A proline in a short loop between helices marks this site on chorismate mutase from Rhodobacterales, and the starting antibody Fv gathers light-chain side chains around its ring.

Target: MTRPGRDETGLHPVPPGEARSLDDIRAGIDGIDRRIIELLALRLAYVHRAADFKSDLGSVPAPERVRAMLDDRAEWAGFVGLSPDFIAPLFAQISEWFIRQQIAHWPDRNPVASESKPDPTPAPGADNRRDAP

Starting design: VH: EVQLVESGGGLVQPGGSLRLSCAASGFTFSDHSMNWVRQAPGKGLEWVSWINAETDTTYYADSVKGRFTISRDNAKNSLSLQMNSLRDEDTAVYYCARPPSPDDDHQMDVWGQGTTVTVSS VL: DIQMTQSPSSVSASVGDRVTITCRASQGIILFLAWYQQKPGKAPKFLIYAASLLYSGVPSRFSGSGSGTDFTLTISSLQPEDFATYYCLQPYNHPLTFGGGTKVEIK

Backbone model:
Amino acid sequence: MTRPGRDETGLHPVPPGEARSLDDIRAGIDGIDRRIIELLALRLAYVHRAADFKSDLGSVPAPERVRAMLDDRAEWAGFVGLSPDFIAPLFAQISEWFIRQQIAHWPDRNPVASESKPDPTPAPGADNRRDAP
Amino acid sequence: EVQLVESGGGLVQPGGSLRLSCAASGFTFSDHSMNWVRQAPGKGLEWVSWINAETDTTYYADSVKGRFTISRDNAKNSLSLQMNSLRDEDTAVYYCARPPSPDDDHQMDVWGQGTTVTVSS
Amino acid sequence: DIQMTQSPSSVSASVGDRVTITCRASQGIILFLAWYQQKPGKAPKFLIYAASLLYSGVPSRFSGSGSGTDFTLTISSLQPEDFATYYCLQPYNHPLTFGGGTKVEIK
């Protein structure tokens, strides 16, 4: 049975400052972990969609994008008080797995019609390449 | 067909200078970053330098930094390597190379045939 | 700098043999590892990128695997045209660095 005043699914945990037991904390952690997994599944949908905007399979790995992303994620970690030395390797692992998923998805993509793009001119939209892992 | 053709190699004394050129054809040169890679006689491959498509970012191997300058002329589809203060260890075949796609700035799928630089007294 | 260590430095093999070449990075490079083939007097040819993706026109007997620091190139059934020197390259961080090469020779 759910506790009085709590979400009955256990997906909306008691805030950490309002926890009254270790069970409350464990329920909070379990809820957060479920949310992380759901967000990774959403990330996968974006990664699959990114393949539709890439001109060839050689564009999928995007090492320069990954390098820049890891730098950004390390900075984001600092803003919220998490160690960059933890977060950067974590997102390196995330990037690798999602690159491999985009590669595996490649045959099933729905390419955007790239031939409708104008020749590159120095306009903001002329370089419409997508950088995902 | 995509082609890269190097030129400008030759015999030079230590302390001398040479300018290598790489003529590109069969692709949109201005969309691709470019590399120089060298290979000393009987030795392995050594990356030398890289320049982005926009000519404003360059990288160099430590062994050549300060002596070599990579540049490009997108209007002429031409890559250059100015080599100054040449040393015996700069003796090599020099290749230019481009990446497989505009989105990948560092890998090298198309290579020229190379031009030979010999630094000797 | 990321140092790339290839082994073996050479291997003697016969046509039809399975050949395995390894490449180890001194620090993690995720999956950003390329393989090249070079014959004497010729420019290198691109074989594999992102550790496991075959470049266009590369025969399916070539395969690559690995991530992090340890990578492998495999030739499943060696052909006469495969006698060459093979190099790995990490294109992940500057300076870009090649392995020392592995020469595949006829036995």

Every structure and outcome here comes from computation rather than measurement. Numbering runs sequentially along each chain. Binder residues and swaps are marked HC (heavy chain) or LC (light chain), and unmarked residues, such as that proline, P61, are the target's.

## LC Y49P+Y92D

LC Y49 rests against G58 and P61, and LC Y92 against R67. Would replacing them with proline and aspartate make a stronger or a weaker candidate? Weaker, the prediction says.

No reliable pose emerges. Losing aromatic surface is a plausible cause, though the two swaps cannot be separated.

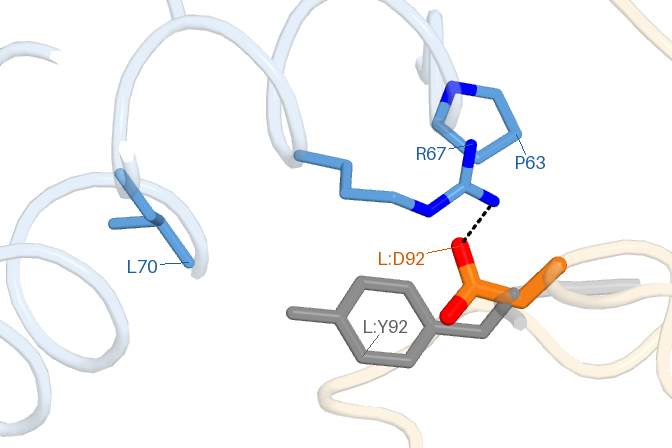
LC Y92D is shown near P63, R67 and L70, with the old side chain gray, the new one orange and target residues blue. Dashes in these pictures mark polar contacts in a single prediction; the text follows the consensus of the predictions, so the two can differ.

## HC D103I + LC N93Q

HC D103 hydrogen-bonds to S59, while LC N93 leans on R67. With isoleucine and glutamine there, should we expect improvement? No, expect a decline.

The mutant's placement is uncertain. Isoleucine's side chain cannot hydrogen-bond to serine, which may matter, but so may the longer glutamine.

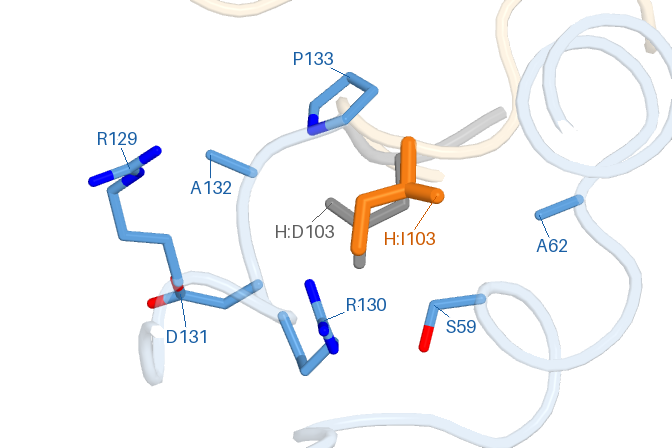
HC D103I is shown with S59, A62 and the target's tail, R129 to P133.

## LC L31Y+F32I+S52W

LC L31 lies against E96, I99 and R100. LC F32 covers P61, A62, P63, V66 and I99, and LC S52 grazes R100. Does swapping all three make the association less stable? Yes, it is predicted to be less stable.

There is no dependable structure to read. Two bulky rings may crowd the helix bearing R100, while isoleucine removes a flat face suited to prolines.

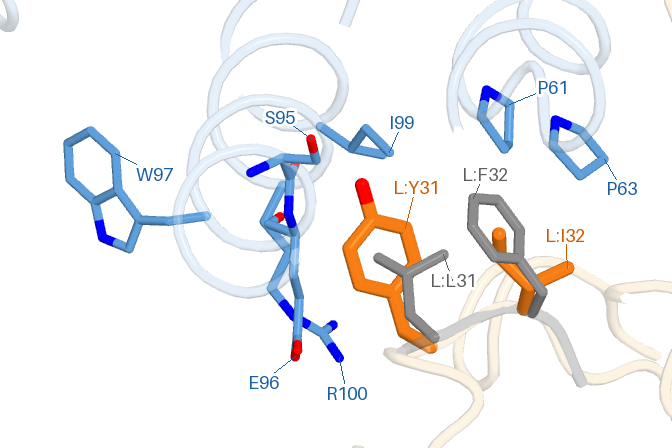
LC L31Y+F32I is overlaid on the earlier pose near P61, P63, E96, I99 and R100.

## LC L31K

Now only LC L31 changes, beside E96, I99 and R100. Would lysine make a stronger or a weaker binder? Weaker, by prediction, so the starting design remains the best design so far.

A salt bridge to E96 is conceivable, but no trustworthy pose supports one. Lysine probably suits I99 less well than leucine does, and it would bring positive charge near R100.

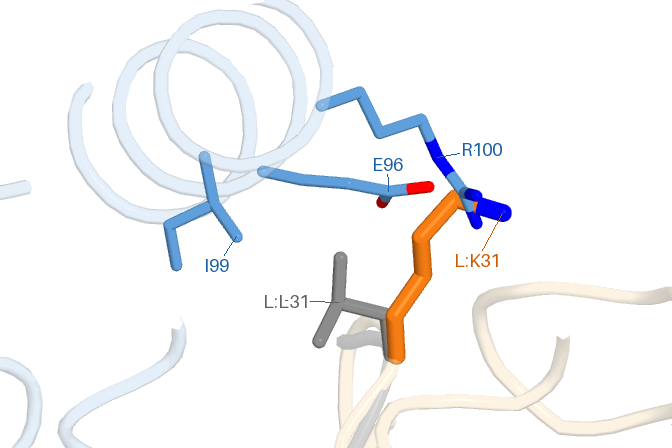
LC L31K is overlaid on the earlier pose beside E96, I99 and R100.

## LC F32Y+L53N+N93K

LC F32 covers the patch around P61, LC L53 touches L57 and I103, and LC N93 meets R67. Should tyrosine, asparagine and lysine improve the binder? No, expect no meaningful change, and the swaps are not kept.

The pose shifts. LC Y32 hydrogen-bonds to the P61 backbone but leaves I99, LC N53 retains only I103, and LC K93 stays against R67. LC Y92 gains a backbone hydrogen bond to R67, while LC Y49 loses G58 and LC A50 loses P61. Gains and losses may simply cancel.

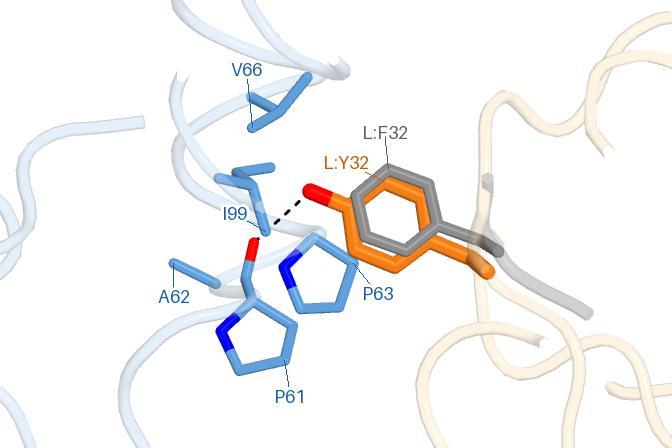
LC F32Y is shown with P61, A62, P63, V66 and I99.

## LC L53N

Take the leucine touching L57 and I103 by itself. Does LC L53N destabilize the association? No, the modelled association becomes more stable, and this mutant is now the best design so far.

LC N53 keeps I103, LC Y49 trades G58 for L57, and LC Y92 again gains its backbone bond to R67. The benefit may lie in this resettling of other residues. It also suggests that the other two swaps in the previous mutant together offset a gain.

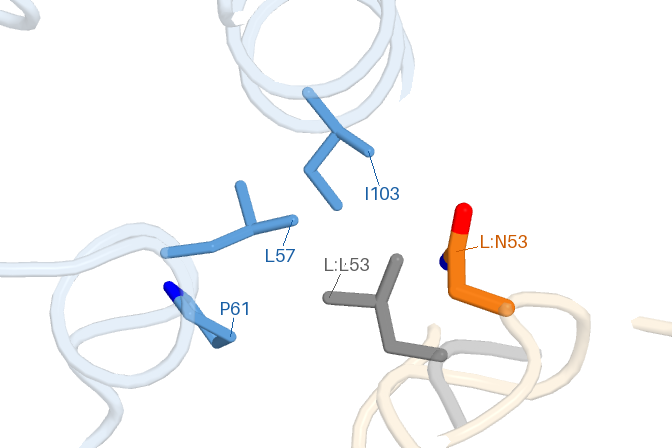
LC L53N is shown with L57, P61 and I103.

## HC S101N + LC I30E+F32L

HC S101 touches S59, LC I30 sits against A92 and E96, and LC F32 spans P61 to P63 and V66. Would asparagine, glutamate and leucine give a stronger or a weaker candidate? Far weaker, as computed.

The new contacts cannot be established. Glutamate may be repelled by E96, and leucine may cover the prolines less well than a ring does.

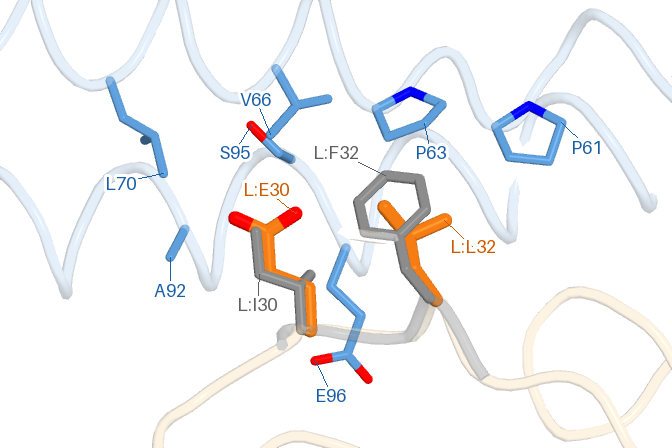
LC I30E+F32L is overlaid on the earlier pose near P61, P63, V66, A92 and E96.

## LC Y92T

LC Y92 lies along R67 and also makes a backbone hydrogen bond with it. If we introduce threonine, should the binder improve? No, expect a steep decline.

No convincing pose remains. Threonine could in principle keep a backbone bond, so this single swap points to the large aromatic side chain as the missing piece.

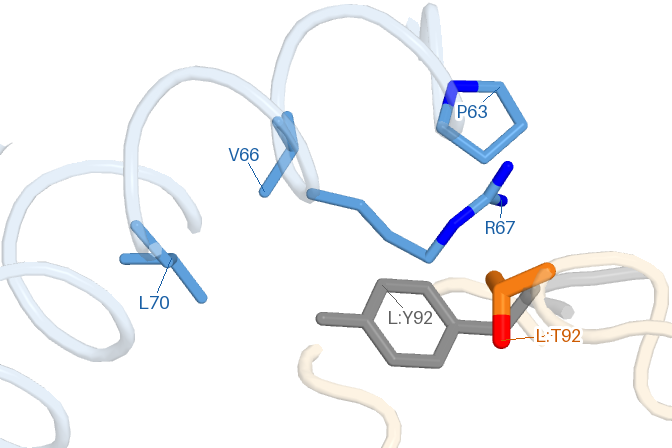
LC Y92T is overlaid on the earlier pose beside P63, V66, R67 and L70.

## LC L31K+S52D+H94R

LC L31 contacts E96, I99 and R100, LC S52 now hydrogen-bonds to R100, and LC H94 brushes E64. Do lysine, aspartate and arginine make the complex less stable? Yes, predicted stability falls sharply.

Each new charge has an opposite charge nearby, yet the mutant finds no clear placement. LC L31K was already unfavorable alone, so lost nonpolar contact may again contribute.

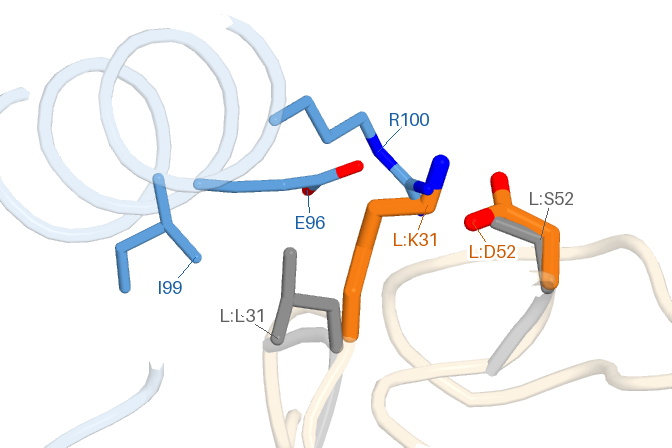
LC L31K+S52D is overlaid on the earlier pose with E96, I99 and R100.

## LC L31G+Y92L

LC L31 rests on the helix carrying I99, and LC Y92 on R67. Is a mutant with glycine and leucine there stronger or weaker? Much weaker, according to the prediction.

Without a credible pose, we can only infer why. Glycine removes one side chain entirely, and leucine probably cannot replace the broad ring of the other.

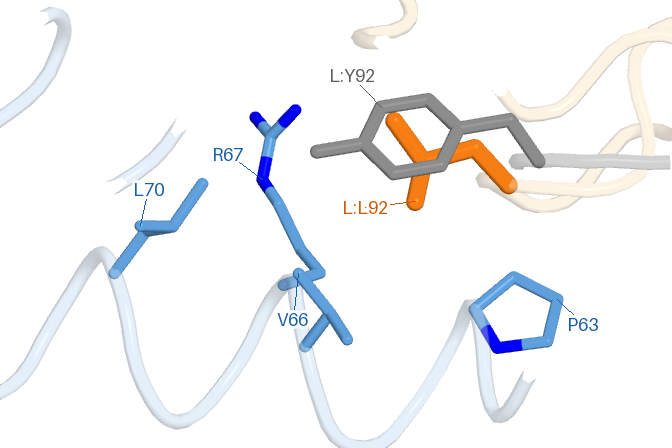
LC Y92L is shown with P63, V66, R67 and L70.

## HC D103Y+D104K

HC D103 touches and hydrogen-bonds to S59, while HC D104 sits near the similarly charged E64. Should tyrosine and lysine bring improvement? No, expect a large decline. The best design so far still carries only LC L53N.

The binding geometry is unresolved. Any relief of repulsion seems outweighed, perhaps because two larger side chains disturb the fit of CDR-H3.

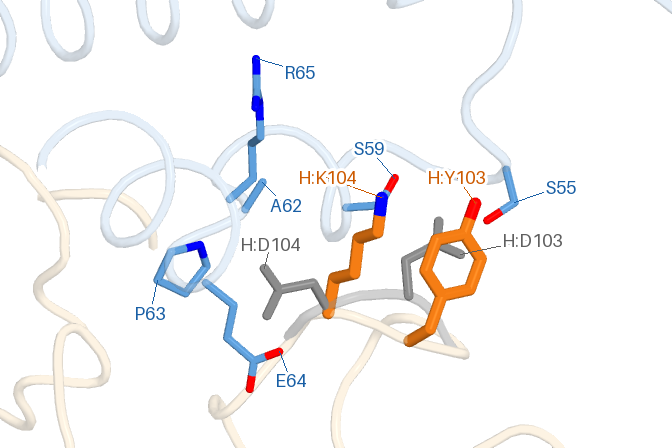
HC D103Y+D104K is overlaid on the earlier pose near S59, A62, E64 and R65.

## HC H32Y+P102K

HC H32 has no steady target contact, and HC P102 only skims S55 and D56. Do tyrosine and lysine loosen the association? No, it is predicted to be far more stable, making this the best design so far.

The pose shifts, and HC Y32 settles against D119. HC K102 lightly touches D56 and D119, while HC D103 loses its earlier contacts with S59. A new foothold on D119, positive charge near two aspartates and a backbone freed from proline could all help, so neither swap can claim the credit alone.

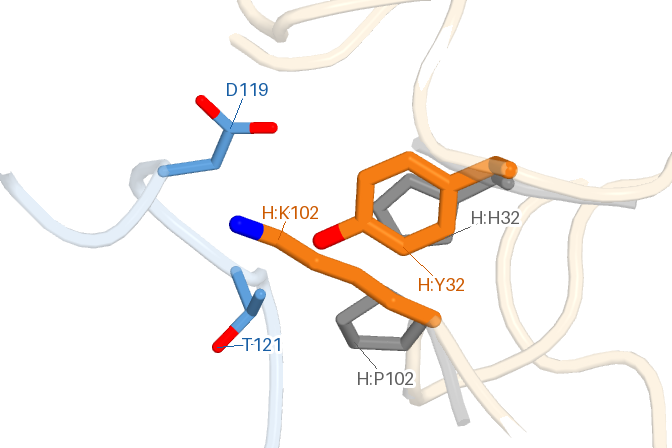
HC H32Y+P102K is shown near D119 and T121, with the old binder overlaid on the new pose.

## HC S101G + LC F32Y+Y92W

HC S101 now touches D56 and G58 and hydrogen-bonds to S59. LC F32 covers the proline patch, and LC Y92 holds R67. Would glycine, tyrosine and tryptophan make a stronger or a weaker candidate? Stronger, as modelled, and all three are carried forward.

The pose moves again. LC W92 reaches P63 and V66 while keeping R67 and the backbone bond. LC Y32 touches both prolines and hydrogen-bonds to the P61 backbone. HC G101 makes little contact, but HC K102 gains backbone hydrogen bonds to D56 and S59. Glycine may let the loop settle while the larger ring adds coverage, though their shares are unknown.

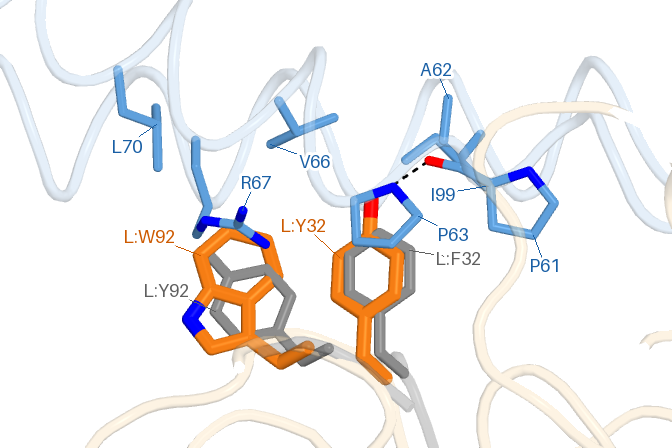
LC F32Y+Y92W is shown with P61, P63, V66 and R67.

## HC D103E+H106Y

HC D103 now has a backbone hydrogen bond to S59, and HC H106 touches and hydrogen-bonds to E64. Should glutamate and tyrosine improve matters? No, expect about the same, so neither is kept.

In a shifted pose, HC E103 preserves the backbone bond, HC Y106 meets P63 instead of E64, and HC Y32 loses a hydrogen bond to D119. The new ring contact may compensate for the lost polar ones.

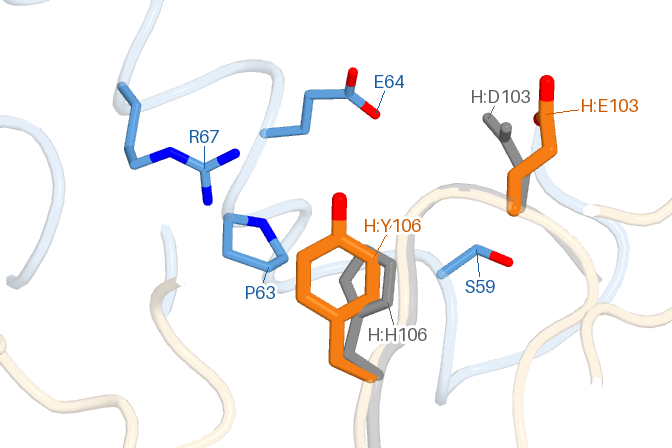
HC D103E+H106Y is shown with S59, P63, E64 and R67.

## What the target wants

The best design overall carries HC H32Y+S101G+P102K and LC F32Y+L53N+Y92W, and its predicted binding is far better than that of the starting design.

Final design: VH: EVQLVESGGGLVQPGGSLRLSCAASGFTFSDYSMNWVRQAPGKGLEWVSWINAETDTTYYADSVKGRFTISRDNAKNSLSLQMNSLRDEDTAVYYCARPPGKDDDHQMDVWGQGTTVTVSS VL: DIQMTQSPSSVSASVGDRVTITCRASQGIILYLAWYQQKPGKAPKFLIYAASNLYSGVPSRFSGSGSGTDFTLTISSLQPEDFATYYCLQPWNHPLTFGGGTKVEIK

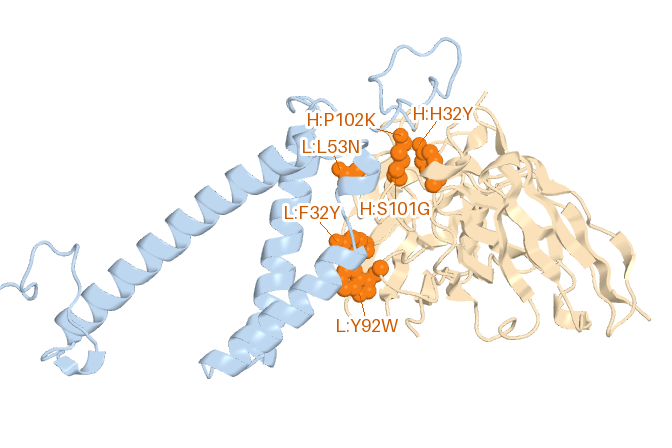
The whole final complex has the target pale blue, the binder pale orange and the changed side chains as orange spheres.

The predictions favor aromatic side chains at LC 32 and LC 92, covering P61, P63, V66 and R67, with the clearest evidence at LC 92. They favor keeping nonpolar LC I30 and LC L31 against the helix from A92 to R100, where LC S52 and LC S67 hydrogen-bond to R100 and E96. Beside I103, they prefer asparagine to leucine at LC 53.

On the heavy chain, they favor tyrosine at HC 32 against D119, and glycine and lysine at HC 101 and HC 102, with backbone bonds to D56 and S59, although these were tested only in combinations. HC D104 bonds to the backbone of E64 and R65 despite the nearby like charge, and HC 106 appears to accept histidine or tyrosine.

They argue against stripping the light chain's rings, putting lysine at LC 31, or adding a charge merely because its opposite lies nearby.